Minibinder variants against a Bacteroidia four helix bundle protein

Target, a four helix bundle protein from Bacteroidia: MSESFDYNEKYRQRTKKFAVAIIVFYAKYCKQTEELRVIGKQLLRSGTSVAANFRAVTRGRSHAERFSKMCIVVEEIDETQFWFELIEESELLEKSTFSNLKNEINELVKIFTASKANMKK

Starting minibinder: SSDRDRRRHRRLGRGYFIAALLMYKDLTDELRADRELRRLANRFLRSALAVYVGPDFPRRKRQLIRDFAAVRRRYPGIDGNDFAKRMDRLLAQ

Here is the predicted structure of the unmutated complex.
Amino acid sequence: MSESFDYNEKYRQRTKKFAVAIIVFYAKYCKQTEELRVIGKQLLRSGTSVAANFRAVTRGRSHAERFSKMCIVVEEIDETQFWFELIEESELLEKSTFSNLKNEINELVKIFTASKANMKK
Amino acid sequence: SSDRDRRRHRRLGRGYFIAALLMYKDLTDELRADRELRRLANRFLRSALAVYVGPDFPRRKRQLIRDFAAVRRRYPGIDGNDFAKRMDRLLAQ
């Protein structure tokens, strides 16, 4: 059975791609105003941390280690979602500039929340 | 005039919101270490946003003051931080 290898590689690549998209989004949109610079720096930190910590999940040598790192992934993805909610609610950017990223983070929240719950079992 | 009031309220609201955003920079480690503090901080930030972009400035400001106080009660150490000093100055106006 190689389902855990396929899962790990799939989400290692997907979270890395998302982190790159956050970096590009920051560079393109988040330097325009003080509000966006502050929110954007938070997004940059939390969004890239998702990828770094998921990578650590895939390298974990015990169930306890992997679960601890997955808890961090869920916290960081939840924080990233919060910052996009603030951008949307504040209307600081036109919706098309971030809607693809917001959709992706919403899906990743669901995926990693479920993954964490399954690991706890 | 009411136009002058609306411009003043918008300016104050923006200031509150920026101060609340700076809290996350000032309290990076504290917010990571204390889930309840993070919950209260998020609520405070949402209240500041509501003052900035929402209607009913007096009611929204009262809620903001309560939410800021809740953060201060959870972590009184904020009094040494720039964001809290900034917020206190803005609320005194």

All structures and binding effects described here came from computational prediction, and none was measured.

Design 1. The mutation I65K, in binder helix 4, ranked about level with the starting design, which remained the running best. It replaced a branched hydrophobic side chain with a long, positively charged one. Neither sequence could be placed on the target with confidence, so there were no dependable contacts to compare.

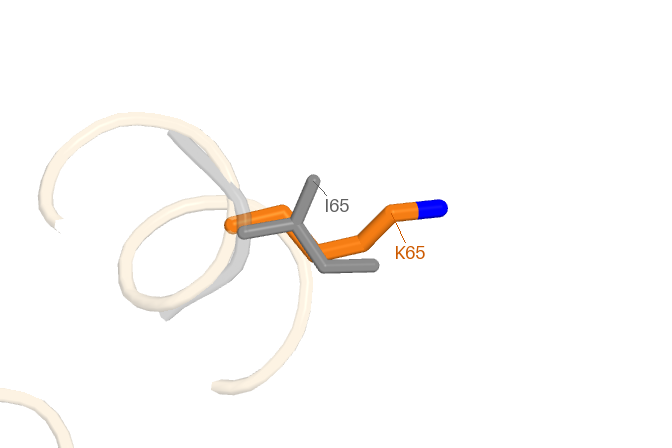
Close-up of I65K, with the old side chain in gray and the new one in orange; target residues, blue in the close-ups, are too distant to be drawn here. In every panel, a dashed line is a polar contact in that particular model; a bond that most other predictions lack is treated as absent in the text.

Design 2. L21F, in binder helix 1, ranked lower than the starting design and was dropped. The position stayed hydrophobic, but a larger, flat ring took the place of leucine's branched tip. The binding arrangement was uncertain both before and after the mutation, so contacts could not explain the decline.

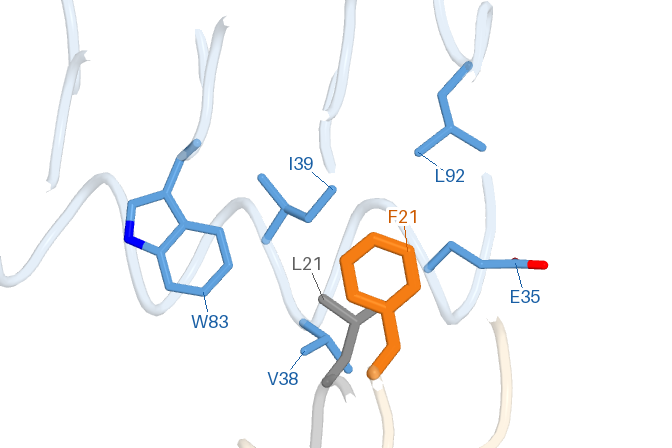
Binder mutation L21F with target residues E35, V38, I39, W83 and L92.

Design 3. K25A, also in helix 1, came out ahead in the prediction and became the running best. With K25 the binder had no reliable placement, whereas with A25 it settled on the target, the new methyl group just grazing target Q42. So light a contact suggested that the benefit came mainly from removing a long, charged side chain that fitted poorly there.

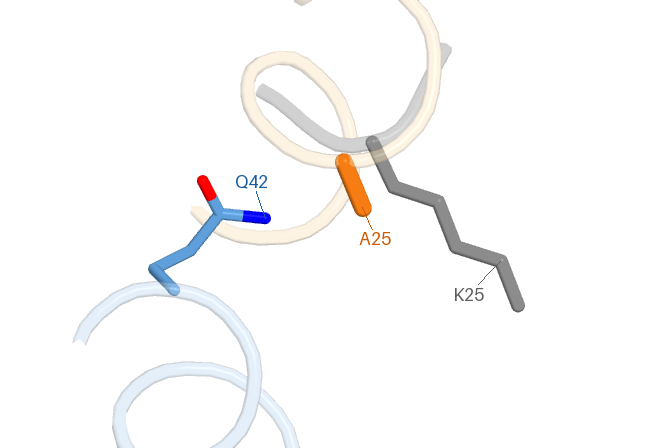
Binder mutation K25A beside target Q42.

Design 4. A25Y was inferior to the running best by the score, and A25 was kept. Where alanine had only brushed target Q42, tyrosine lay against target V38, K41 and Q42 and formed a hydrogen bond to the backbone of V38. Binder L49 also gained contact with target E89. These added contacts did not account for the loss. Since both lysine and tyrosine trailed alanine, a small side chain appeared to suit position 25, perhaps by letting the helices approach more comfortably.

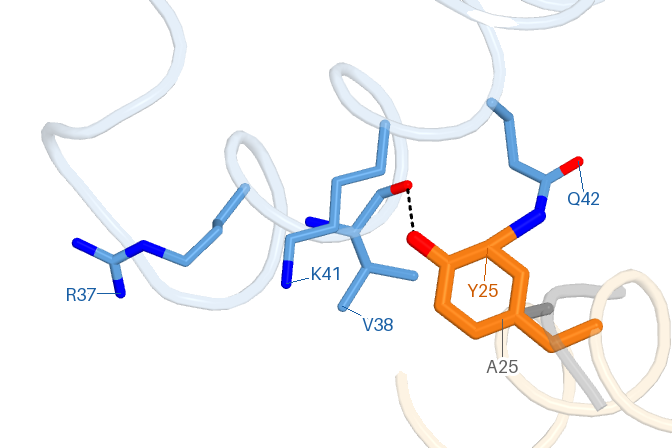
Binder mutation A25Y with target residues R37, V38, K41 and Q42.

Design 5. L45S, in binder helix 3, ranked higher, making K25A/L45S the running best. Leucine had rested against target F82, W83 and L86, while serine only skimmed F82. Elsewhere, binder F17 and Y52 gained contact with target S90, and binder L49 with target E89. Taking a leucine away from a hydrophobic patch usually carries a cost, but here the smaller residue may have let the surrounding side chains seat better.

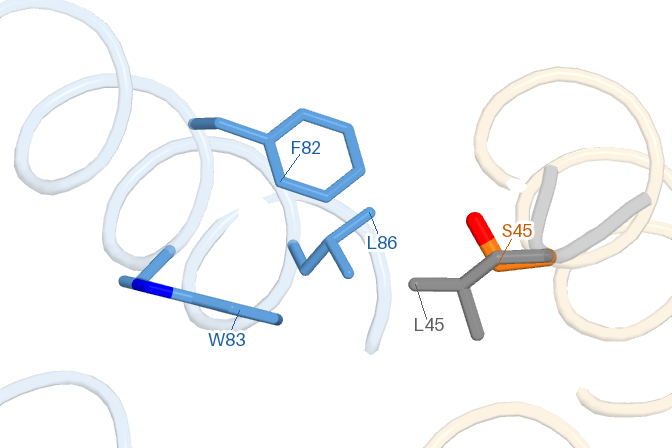
Binder mutation L45S facing target F82, W83 and L86.

Design 6. With L21E in helix 1, the design came out far behind the running best and was set aside. L21 had nestled against target E35, V38 and I39, and the glutamate variant could no longer be positioned reliably. A likely reason was that a carboxylate is costly to bury beside valine and isoleucine, and would also be repelled by target E35. Together with the phenylalanine result, this pointed to a need for both nonpolar character and a suitable shape.

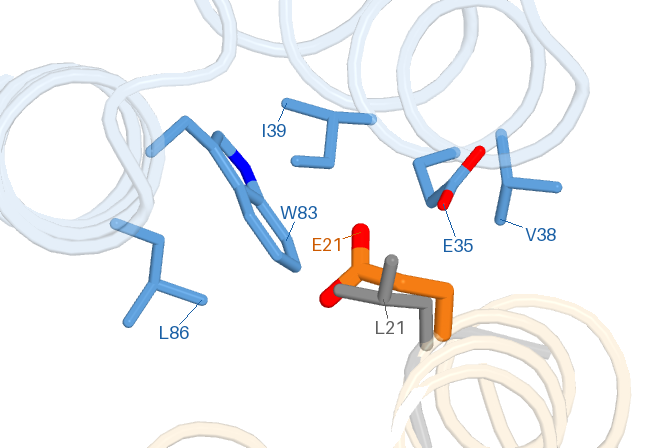
The L21E variant laid onto the earlier design's pose, with target E35, V38, I39, W83 and L86.

Design 7. F17L, one turn earlier in helix 1, ranked far lower, so F17 stayed. The phenylalanine had leaned on target S90, and with leucine the model lost confidence in where the binder sat. Both residues are hydrophobic, which suggested that the reach or flat face of the ring mattered more than its modest contact with a serine would imply.

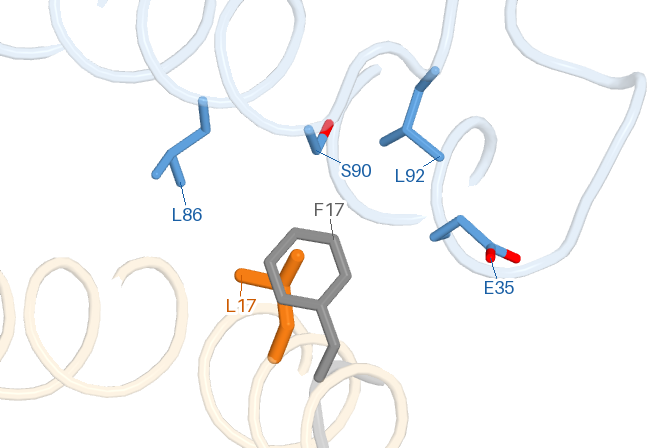
Binder mutation F17L among target residues E35, L86, S90 and L92.

Design 8. The charge reversal R38E, in helix 3, was far inferior by the score and was not kept. R38 had formed a salt bridge with target E79, whereas E38 made no lasting contact with the target. Binder F17 and Y52 also lost their contacts with target S90. Replacing an attraction with a probable repulsion at this acidic site seemed to disturb the interface well beyond the mutated residue.

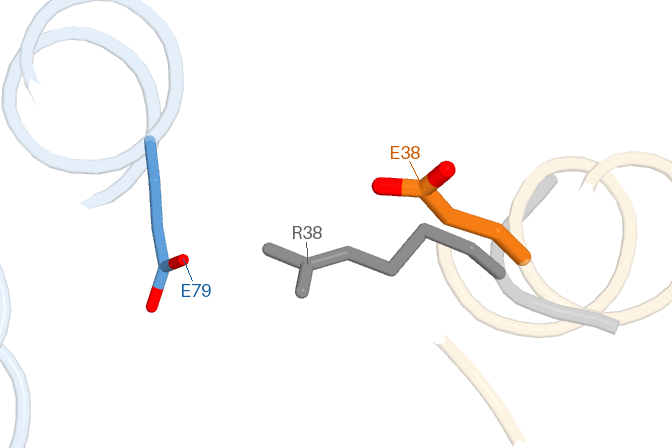
Binder mutation R38E near target E79.

Design 9. L49D, further along helix 3, ranked far below the running best, which stayed K25A/L45S. Leucine had fitted against target L86, E89 and S90, but the aspartate variant gave no trustworthy model of the complex. A short acidic side chain offers little nonpolar surface to target L86 and would bring negative charge near target E89, and either effect could have contributed.

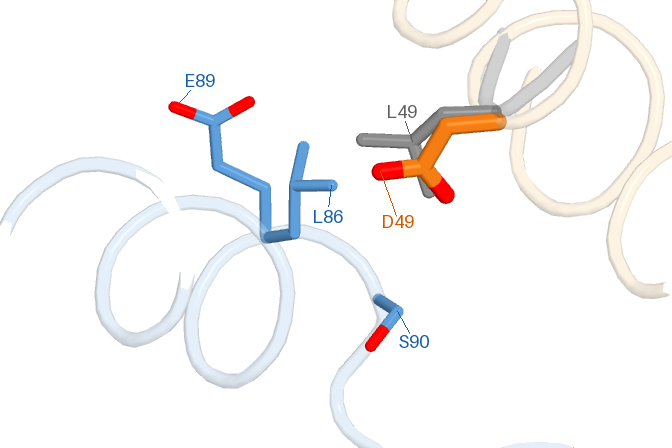
The L49D variant superimposed on the earlier design's pose, with target L86, E89 and S90.

Design 10. N42R, in helix 3, was superior by the score, and K25A/L45S/N42R became the running best. Asparagine had simply rested on target F82. Arginine kept that contact and added salt bridges to target D78 and E79, probably because its long stem could lie along the ring while its charged tip reached the acids. The gain came despite the loss of the bridge from binder R38 to target E79, and of the contacts of binder F17 and Y52 with target S90.

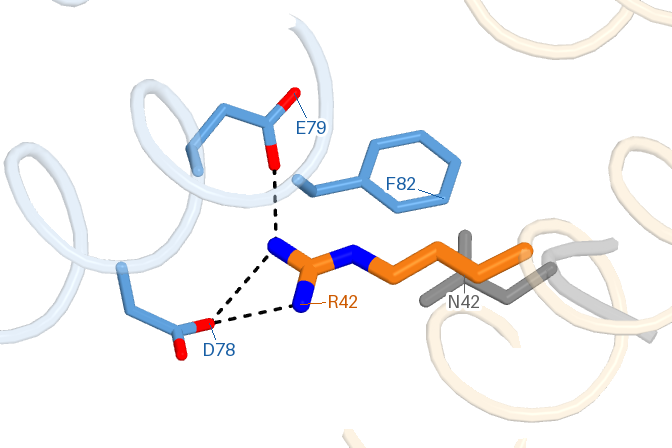
Binder mutation N42R with target D78, E79 and F82.

Design 11. R42D came out behind in the prediction and was discarded. Aspartate still touched target F82, but the salt bridges from position 42 to target D78 and E79 were gone, leaving a negative charge near an acidic patch. Binder R38 regained its bridge to target E79, which may have cushioned the loss without making up for it.

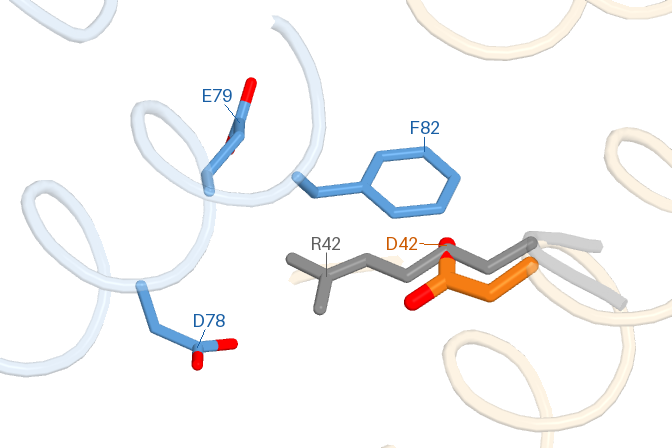
Binder mutation R42D beside target D78, E79 and F82.

Design 12. R42Y ranked lower than the running best, and arginine was retained. Tyrosine preserved the packing against target F82, as an aromatic ring readily can, but being neutral it could not replace the salt bridges to target D78 and E79. Contact with the ring thus appeared to supply only part of what arginine offered.

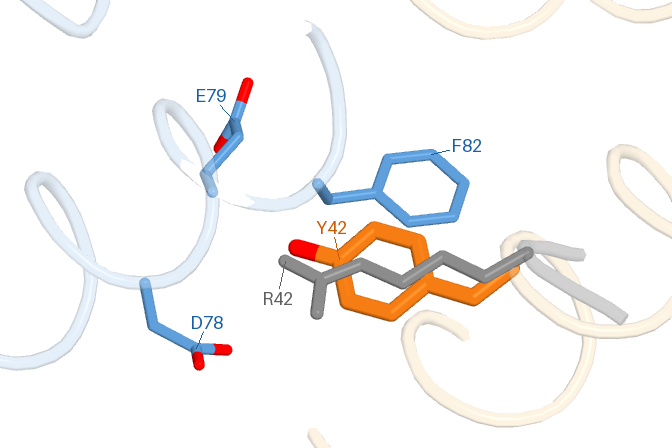
Binder mutation R42Y facing target D78, E79 and F82.

Design 13. By the score, R42K was inferior, leaving the running best unchanged. Lysine kept the positive charge, the contact with target F82 and the salt bridge to target D78, but not the bridge to target E79. Charge alone therefore seemed insufficient. Arginine's broad guanidinium group can span neighboring carboxylates more easily than lysine's compact amino group, which may explain the difference.

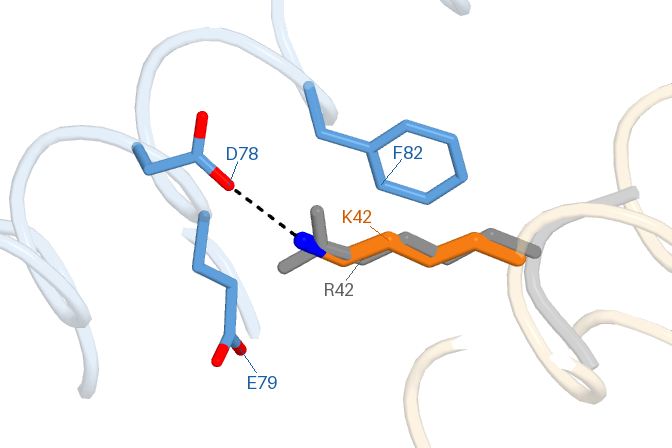
Binder mutation R42K with target D78, E79 and F82.

Design 14. F17T, in helix 1, came out far behind and was not carried forward. In the running best, F17 lay against target E35, while the threonine held no consistent contact with the target. Threonine is short, polar and less favorable in a helix. As leucine had also fared much worse on an earlier background, loss of the large aromatic ring was the simplest shared explanation.

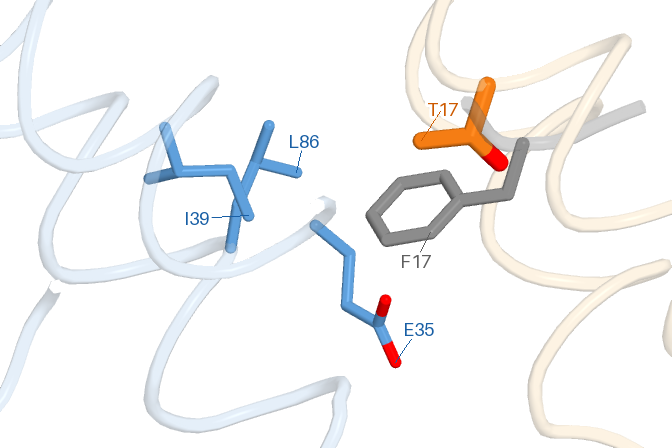
Binder mutation F17T with target residues E35, I39 and L86.

Design 15. R42G ranked far lower than the running best and was dropped. Without a side chain, position 42 lost its packing on target F82 as well as the bridges to target D78 and E79. New contacts elsewhere, binder F17 against target S90 and a salt bridge from binder R86 to target E34, did not compensate. The other replacements for arginine had all kept contact with F82 and cost less, so that packing probably mattered, though glycine may also have loosened helix 3.

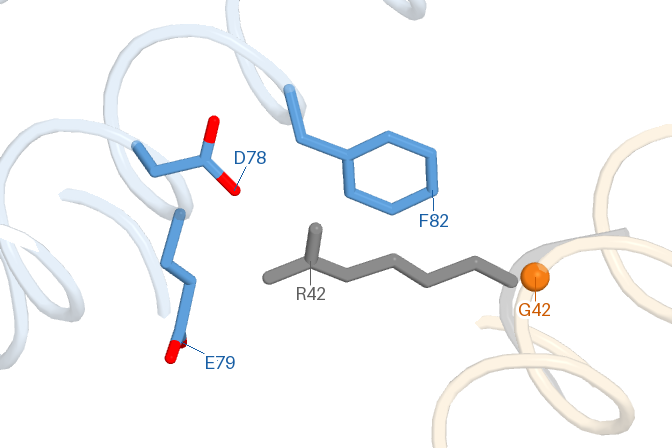
Binder mutation R42G near target D78, E79 and F82.

Design 16. L49H was far inferior by the score, so L49 remained. Leucine had packed against target L86, E89 and S90; histidine still met L86 and E89 and formed a hydrogen bond to S90. Binder R14 gained a salt bridge to target E34, and binder F17 and S45 gained packing on target L86 and F82, respectively. The contacts alone did not explain so large a drop. Taken with L49D, the result suggested that burying a polar group here was costly.

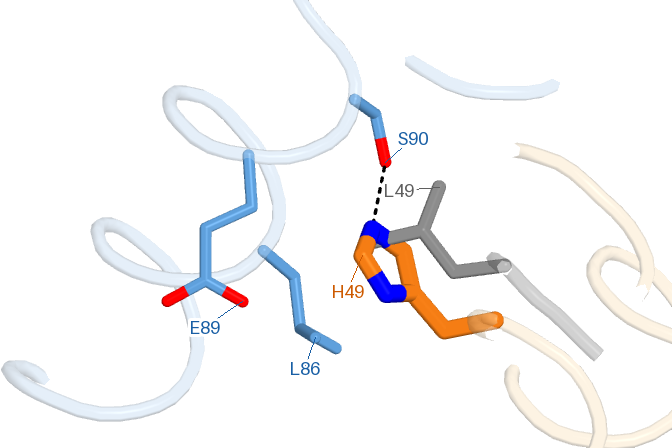
Binder mutation L49H with target L86, E89 and S90.

Design 17. R42H came out behind the running best and was not adopted. Histidine stayed against target F82 but formed neither of arginine's salt bridges to target D78 and E79. It is shorter and mostly uncharged at neutral pH, so, like tyrosine, it appeared to serve the aromatic part of this site but not the acidic part.

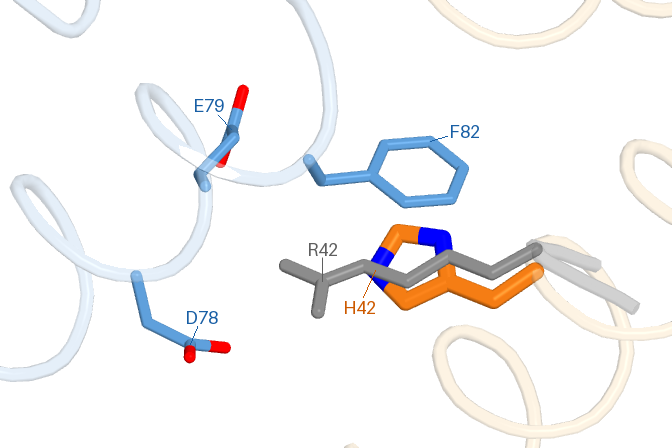
Binder mutation R42H beside target D78, E79 and F82.

The best design overall was design 10, K25A/L45S/N42R, which ranked far higher than the start and had a confidently predicted interface.

Final sequence: SSDRDRRRHRRLGRGYFIAALLMYADLTDELRADRELRRLARRFSRSALAVYVGPDFPRRKRQLIRDFAAVRRRYPGIDGNDFAKRMDRLLAQ

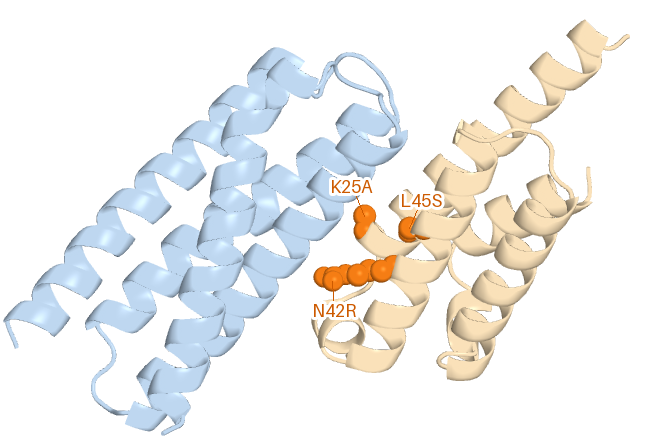
The whole final complex, with the target in pale blue, the binder in pale orange and the side chains from K25A/L45S/N42R as orange spheres.

The predictions favored a binder that engaged this target mainly through helices 1 and 3. On helix 1, binder L21 sat against target V38, I39 and W83, and leucine was preferred to both a larger ring and an acid. Binder F17, against target E35, appeared to need its aromatic ring. At position 25, facing target Q42, alanine was favored over lysine and tyrosine.

On helix 3, the predictions favored arginine at position 42, the only residue tried there that joined packing on target F82 with salt bridges to both D78 and E79. They preferred a small serine to leucine at position 45, and a nonpolar leucine to aspartate or histidine at position 49, against target L86, E89 and S90.

Other modelled contacts were never varied, so their importance remained untested. Binder R14 and R46 formed salt bridges with target E35 and E85, respectively, and binder Y52 hydrogen-bonded to target E35. Binder I18 lay against target E34 and E35, binder L22 against target V38, and binder Y24 against target E79 and W83. Binder R32 sat near the like charge of target R45.

For predicted binding, the things to avoid were acidic residues at binder positions 21, 38, 42 and 49, bulk at 25 and 45, loss of the ring at 17, and glycine at 42. Extra contacts did not reliably mean a higher rank. The predictions favored well-fitted hydrophobic side chains at 17, 21 and 49, small ones at 25 and 45, and an arginine at 42 reaching the target's acidic patch.